Antibody mutations against a Bacillus single-stranded DNA-binding protein

The target is single-stranded DNA-binding protein from Bacillus: MSNASNIFMLTGHTGKKLTKVIQGEKTFVYVSLAVKRNFKNSMGEYETDWVNLVAYNKVADYLDGLEAGSLLSVLGYISSFKKIKDNQVTQDQSLVIEQFNILNRKGAKS

The starting antibody Fv, numbered sequentially along each chain: VH: QVQLQQPGTELVKPGASVKLSCKASGYTSTFSRMHWVKQRPGQGLEWIGHIFTGNGEINYNEKFKRMATLTVDKSSSTAYMQLSSLTSEDSAVYYCARSVFGLFQLKEYWGQGTSVTVSS VL: EIQMTQTTSSLSASLGDRVTISCRASQDIRPILNWYQQKPDGTVKLLIYYAEELESGVPSRFSGSGSGTDYSLTISNLEQEDIATYFCQQDIYDPLTFGGGTKLEIK

In silico complex, binder last:
Amino acid sequence: MSNASNIFMLTGHTGKKLTKVIQGEKTFVYVSLAVKRNFKNSMGEYETDWVNLVAYNKVADYLDGLEAGSLLSVLGYISSFKKIKDNQVTQDQSLVIEQFNILNRKGAKS
Amino acid sequence: QVQLQQPGTELVKPGASVKLSCKASGYTSTFSRMHWVKQRPGQGLEWIGHIFTGNGEINYNEKFKRMATLTVDKSSSTAYMQLSSLTSEDSAVYYCARSVFGLFQLKEYWGQGTSVTVSS
Amino acid sequence: EIQMTQTTSSLSASLGDRVTISCRASQDIRPILNWYQQKPDGTVKLLIYYAEELESGVPSRFSGSGSGTDYSLTISNLEQEDIATYFCQQDIYDPLTFGGGTKLEIK
């Protein structure tokens, strides 16, 4: 659960159509957001950060089917977990969406 | 508990503009959308658009894009809708509604509506 | 844009009755559907979201069901305070659209 010690808020455009995945009793959706930086680079242009997030259960159900290029604002918390990859333990992070606002829904069509 | 306060009535002449207010009170945050909805007498509900209170991002229904302008004043927790070049077709009740999907549920609260009458 | 159709515009029932109000979407809305109650004084309240989830403070005599394009709102054990107009609304595609409403009256 997000709180004063662990919270993120991001607004950006979805990179892909959001598609729910069912795995056992869990449902989840992976979300890729293009988040525009609030400052210009040396060429006077705003660069984009691509942020990967995940939603679970009801949040995933509600976000399922949202088209690529839709404007989404999210709030949640960052969790960490350990991964074994090629005989090494690595620490990885997951941005878990708890709250959202769909600000502009791109049409699926074309 | 969030409450949305709207003035009860506005009387406006054809061709004029009106700026409707929607003041949020109680426990509020900037992580929500403020919607505006029109209802003509004896008719259904029409979505005008919304404004995200966090960054001011607006999404209009194309039908209203040329006549409606949405703004928000964060310091007073008040959302505004200005309606321009009014005709008798614009006589209606106009609602504001605050919405966010948070903590595994949709949270949405409606104002009481402002009755706008356009007459010559 | 998505058309939301409530074919029954007016419905009469007696206190204690069980009433069902229907709503049909012109295409699949992946049960992202809300139900609203509008009292005679104009007060509007969200009753149900995601087709079947009750909003906080809504009596359990209200229930929702449906998926895809066909949805319904059921009121069991009808009470005097349930006199209102009921609207469905899709919340997945822009522009957001409402059904035409079903006015519920007590005989």

All structures and binding outcomes here are computed predictions, not measurements.

The first design makes heavy-chain S32D, V100L and G102I. Val100 rests against target Asn101, which Ser32 only grazes, while Gly102 brushes target Glu98 and Gln99. Up, down or flat: binding after these mutations?

Prediction: Down, sharply. No reliable bound structure emerges. Larger side chains may crowd this target strand, though no single mutation can be blamed. The starting antibody remains the working design.

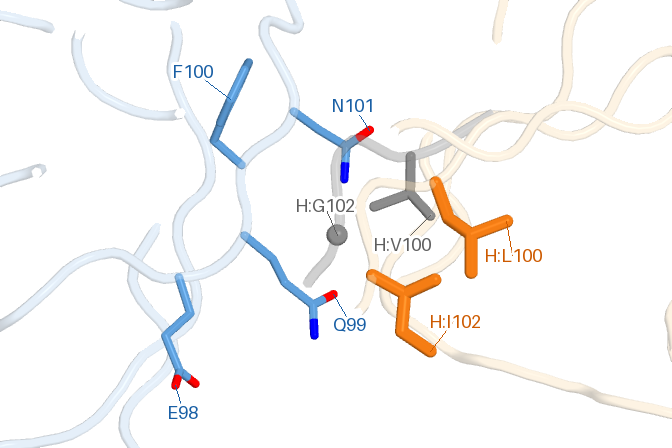
Heavy-chain V100L and G102I near target Glu98 to Asn101, with old side chains gray, new ones orange and target residues blue. Only one of the repeated predictions is pictured each time, with dashes for its possible hydrogen bonds; the text follows the consensus of the predictions, so the two can differ.

Next come heavy-chain F31E and light-chain I32L. Phe31 nestles among target Met9, Ser73, Val74, Leu75, Gln99 and Phe100, and Ile32 leans on target Tyr62. Good idea or bad idea for binding?

Prediction: Bad idea; binding drops steeply. The complex cannot be modelled with confidence. A charged glutamate probably suits this largely hydrophobic patch poorly, although I32L may contribute. Neither mutation is kept.

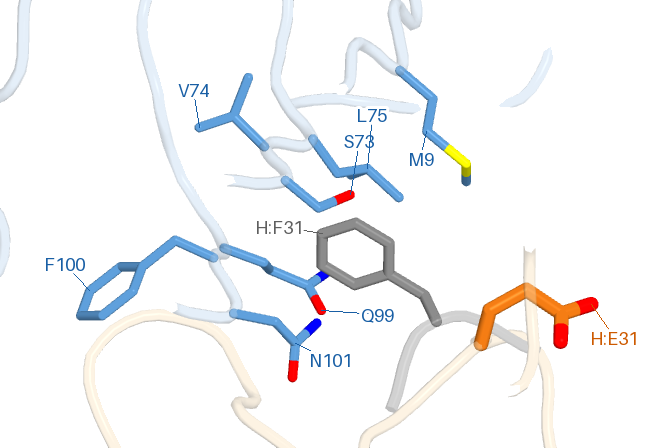
Heavy-chain F31E, laid onto the earlier pose, near target Met9, Leu75 and Phe100.

Consider heavy-chain S32H, R33E and F52S. Ser32 grazes target Asn101. Arg33 hydrogen-bonds to that asparagine and contacts target Leu103, near the like-charged Arg105. Phe52 covers target Ser73, Asn101 and Leu103. True or false: this variant binds less tightly than the working design.

Prediction: True, far less tightly. Its placement is uncertain, and it is dropped. Any relief of charge repulsion is plausibly outweighed by stripping cover from target Leu103.

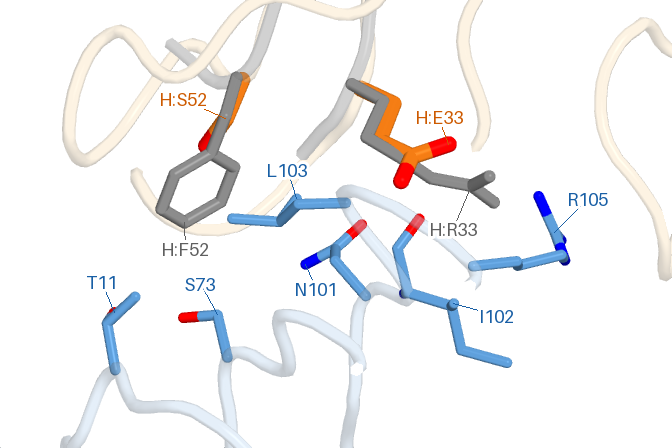
Heavy-chain R33E and F52S, laid onto the earlier pose, near target Asn101, Leu103 and Arg105.

Now take heavy-chain N59F and light-chain D91T. Asn59 hydrogen-bonds to the backbone of target Leu103. Asp91 hydrogen-bonds to target Tyr62 and forms a salt bridge with target Arg105. Does the pair compromise binding?

Prediction: Yes, severely. No dependable pose is found, so the working design stands. Phenylalanine has no hydrogen-bonding side chain and threonine has no charge, and either loss could matter.

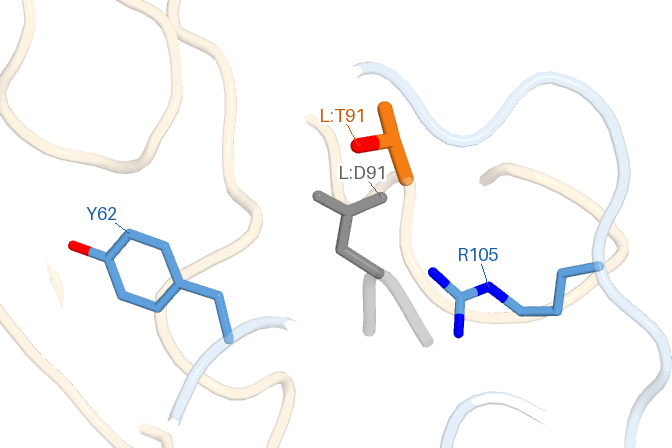
Light-chain D91T beside target Tyr62 and Arg105.

Another design combines heavy-chain E57N with light-chain I32L and Y50T. Glu57 lies against target Leu71 and Leu103. Ile32 and Tyr50 both meet target Tyr62, with Tyr50 also reaching target Asp61. Does binding go up, go down or stay flat?

Prediction: Down, a long way. The binding arrangement is unresolved, and the design is set aside. Reshaping both light-chain neighbors of Tyr62 may leave that ring poorly supported.

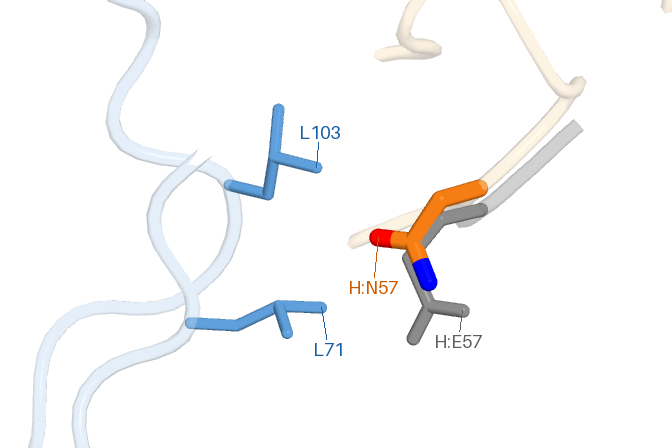
Heavy-chain E57N beside target Leu71 and Leu103.

What about heavy-chain F101Y and G102T with light-chain I92R? Phe101 contacts target Val59, Tyr62 and Phe100, pairing backbones with the last. Gly102 skims target Glu98 and Gln99, and Ile92 hydrogen-bonds through its backbone to target Arg105. Good idea or bad?

Prediction: Good idea; affinity rises. Tyr101 keeps the Tyr62 and Phe100 interactions, Thr102 settles against Gln99, and Arg92 hydrogen-bonds to the backbone of target Gly65. Heavy-chain Leu103 gains a backbone bond to Glu98, while heavy-chain Arg33 loses its bond to target Asn101. Closer pairing with the target strand may help, but the credit cannot be divided. All three mutations enter the working design.

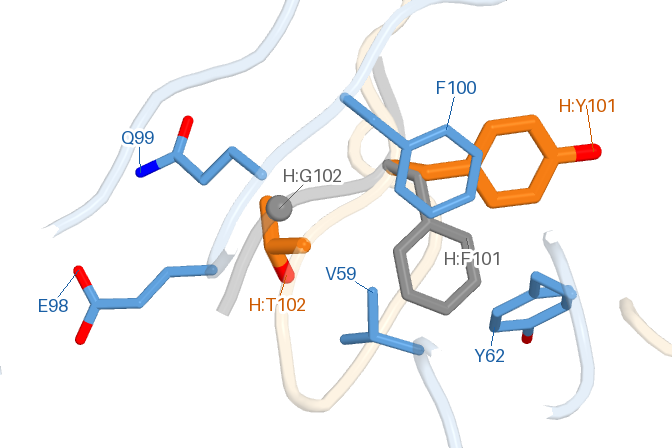
Heavy-chain F101Y and G102T near target Tyr62, Gln99 and Phe100.

Next are heavy-chain V100N and light-chain Y50V and R92L. Val100 lightly touches target Gln99 to Asn101, Tyr50 rests on target Tyr62, and Arg92 bonds to the target's Gly65 backbone. True or false: these mutations weaken binding.

Prediction: True, and greatly. With no trustworthy complex, the explanation is tentative: valine offers Tyr62 less surface, and leucine cannot replace arginine's hydrogen bond. None is retained.

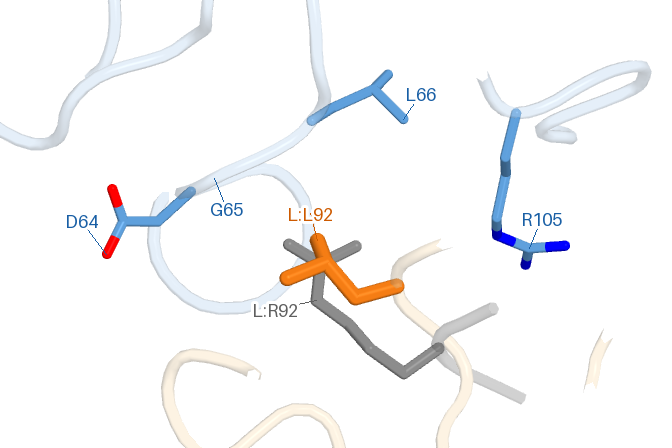
Light-chain R92L near target Asp64, Gly65 and Arg105.

Take heavy-chain S99Q with light-chain R92W and Y93T. Ser99 brushes target Asn101, Arg92 bonds to target Gly65, and Tyr93 lies against target Ala108. Is binding compromised relative to the working design?

Prediction: Yes, heavily. The antibody finds no convincing position. Tryptophan may be too bulky beside the Gly65 loop, although the other mutations cloud that inference. The working design is unchanged.

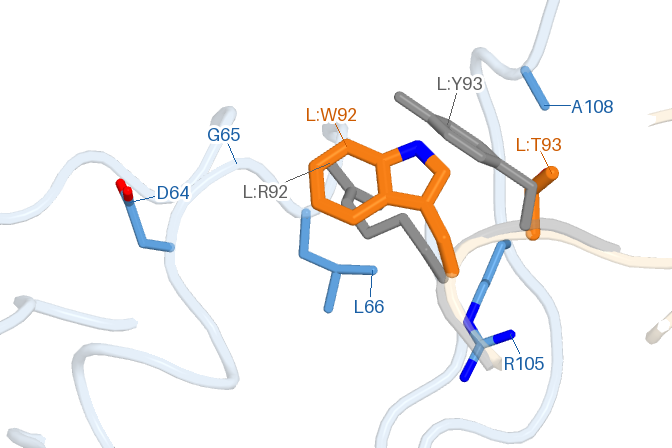
Light-chain R92W and Y93T, laid onto the earlier pose, near target Gly65, Arg105 and Ala108.

Now come heavy-chain N55G and L103A. Asn55 just reaches target Thr11, while Leu103 both presses against target Glu98 and pairs backbones with it. Binding afterward: up, down or flat?

Prediction: Up. Gly55 makes no lasting contact, and Ala103 keeps the backbone bond, which suggests the leucine side chain is dispensable. The contacts do not explain the gain itself. Both mutations join the working design.

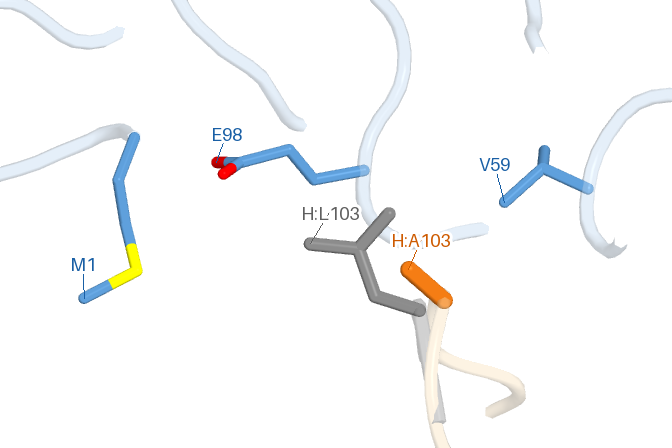
Heavy-chain L103A near target Val59 and Glu98.

Consider heavy-chain S99T with light-chain Y49K and D91I. Ser99 and the framework residue Tyr49 only skim target Asn101 and Tyr62, respectively, while Asp91 forms its salt bridge with target Arg105. Is this a good idea for binding?

Prediction: Bad idea; binding falls sharply. No credible pose results, and the design is discarded. As with D91T, Arg105 loses an acidic partner, a plausible cause that neither design isolates.

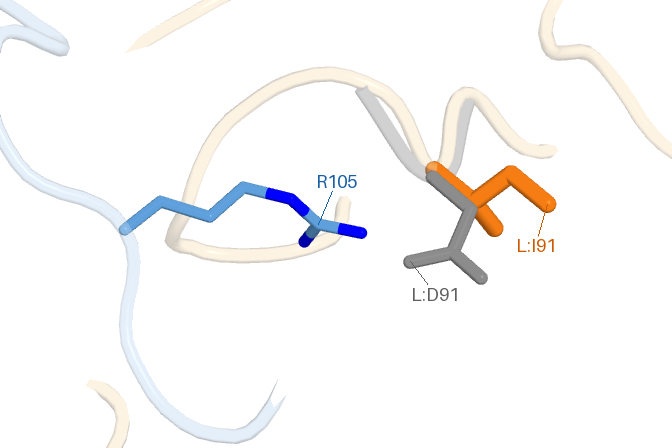
Light-chain D91I, laid onto the earlier pose, beside target Arg105.

Another design joins heavy-chain F31A to light-chain I32L and L96I. Phe31 fills the target patch around Met9 and Leu75, Ile32 meets target Tyr62, and Leu96 grazes target Arg105. True or false: it binds less tightly than the working design.

Prediction: True, it binds less tightly. Ala31 gives up the patch, making just a backbone bond to target Asn101. Leu32 scarcely reaches Tyr62, and Ile96 still grazes Arg105. Lost hydrophobic contact is the likely cost, and the mutations are left behind.

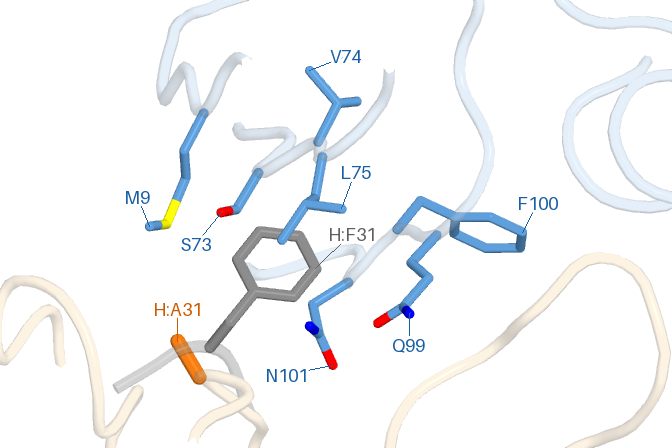
Heavy-chain F31A near target Met9, Leu75, Phe100 and Asn101.

Next come heavy-chain R33T and Y101R with light-chain R30Y. Arg33 contacts target Asn101 and Leu103 and bonds to the target's Ile102 backbone. Tyr101 lies against target Tyr62 and Phe100, and Arg30 brushes target Asp64 and Gly65. Do these compromise binding?

Prediction: Yes, greatly. Arg101 keeps its neighbors and adds a hydrogen bond to Tyr62, and Tyr30 bonds to target Lys17, but Thr33 hardly reaches the strand. The new bonds apparently cannot offset losing Arg33's reach, the ring at 101, or both. The working design stays.

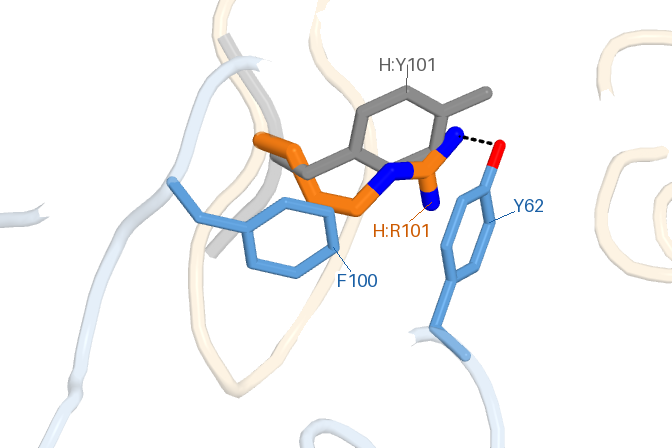
Heavy-chain Y101R beside target Tyr62 and Phe100.

Take heavy-chain T53P and E57Y. Thr53 has no persistent target contact, and Glu57 rests on target Leu71. Up, down or flat?

Prediction: Down. Tyr57 spreads across target Thr11, Leu71 and Leu103, while Pro53 stays clear of the target and light-chain Tyr50 loses touch with target Lys58. Proline might strain the loop, or tyrosine might fit poorly despite its wider contact. Neither carries forward.

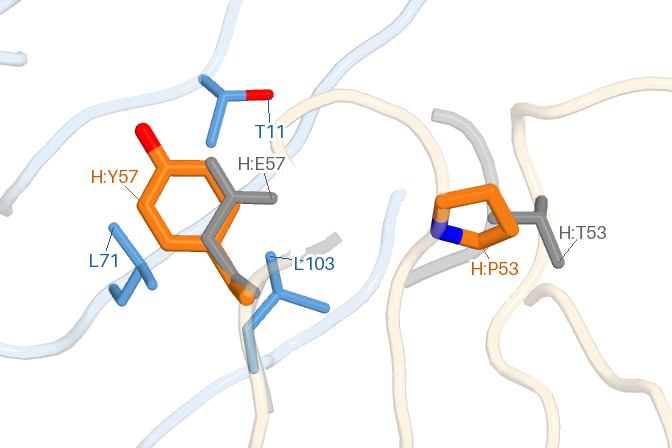
Heavy-chain E57Y and T53P near target Thr11, Leu71 and Leu103.

How about heavy-chain N59T and Y101Q with light-chain Y93W? Asn59 bonds to the target's Leu103 backbone, Tyr101 contacts target Tyr62 and Phe100, and Tyr93 skims target Arg105. Good idea or bad?

Prediction: Bad idea; binding drops. Thr59 adds a bond to target Asn104, Trp93 meets target Gly107 and Ala108, and Gln101 retains tyrosine's partners. Heavy-chain Arg33, however, loses its bond to target Ile102. As with Y101R, an aromatic ring may suit those aromatic partners better. The design is not adopted.

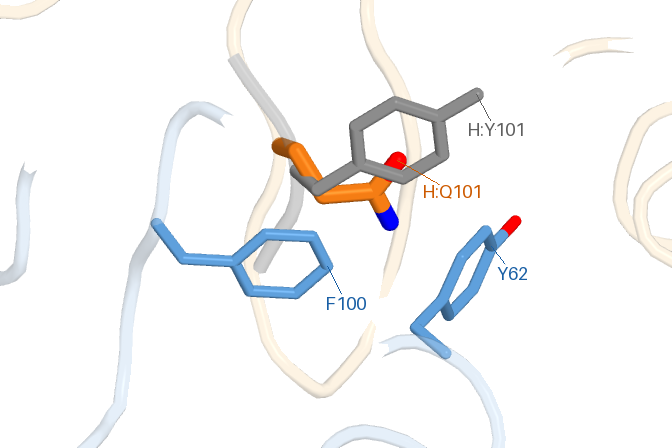
Heavy-chain Y101Q beside target Tyr62 and Phe100.

Consider heavy-chain E57Y with L106Y. Glu57 touches target Leu71, and Leu106 has no stable target contact. True or false: this variant binds less tightly than the working design.

Prediction: True, binding is weaker. Tyr57 contacts target Leu71 and Leu103, and Tyr106 stays off the target. The contacts do not explain the decline. E57Y has now appeared in two weaker designs, though never alone, and the pair is dropped.

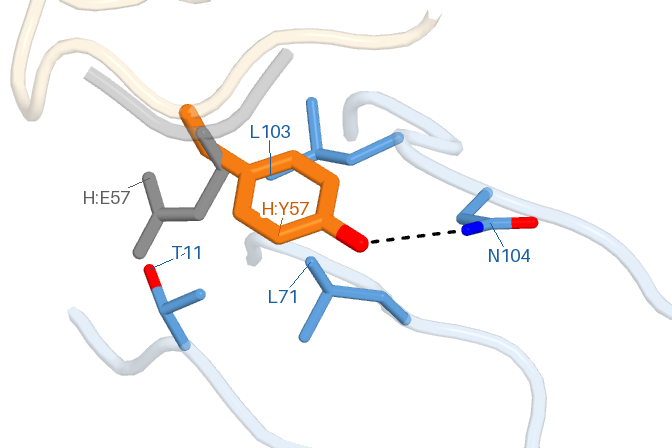
Heavy-chain E57Y near target Leu71 and Leu103.

The best design carries heavy-chain N55G, F101Y, G102T and L103A with light-chain I92R. It has a confidently modelled interface and is predicted to bind far better than the starting antibody.

Its sequence: VH: QVQLQQPGTELVKPGASVKLSCKASGYTSTFSRMHWVKQRPGQGLEWIGHIFTGGGEINYNEKFKRMATLTVDKSSSTAYMQLSSLTSEDSAVYYCARSVYTAFQLKEYWGQGTSVTVSS VL: EIQMTQTTSSLSASLGDRVTISCRASQDIRPILNWYQQKPDGTVKLLIYYAEELESGVPSRFSGSGSGTDYSLTISNLEQEDIATYFCQQDRYDPLTFGGGTKLEIK

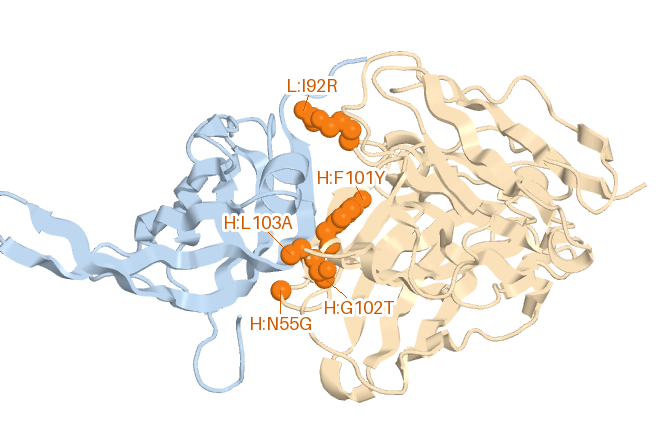
The whole final complex, with the target pale blue, the binder pale orange and side chains that differ from the start as orange spheres.

What does this target want? The predictions favor a large hydrophobic side chain at heavy-chain 31 for the target's Met9 and Leu75 patch, and an aromatic at heavy-chain 101 against target Tyr62 and Phe100. Along the target strand from Glu98 to Leu103, they favor heavy-chain backbone pairing at 101 and 103, with threonine at 102 and alanine sufficient at 103. Heavy-chain Arg33, His50, Phe52 and Asn59 supply further cover and hydrogen bonds.

On the light chain, they favor Ile32 and Tyr50 around target Tyr62, arginine at 92 for target Gly65, and acids facing target bases: Asp91 and Asp94 for Arg105, and Glu53 for Lys58.

Since the mutations come in groups, the cautions are inferences. The predictions discourage putting charge in the hydrophobic patch, shrinking the interface aromatics, neutralizing light-chain Asp91, and adding bulk simply to gain contact.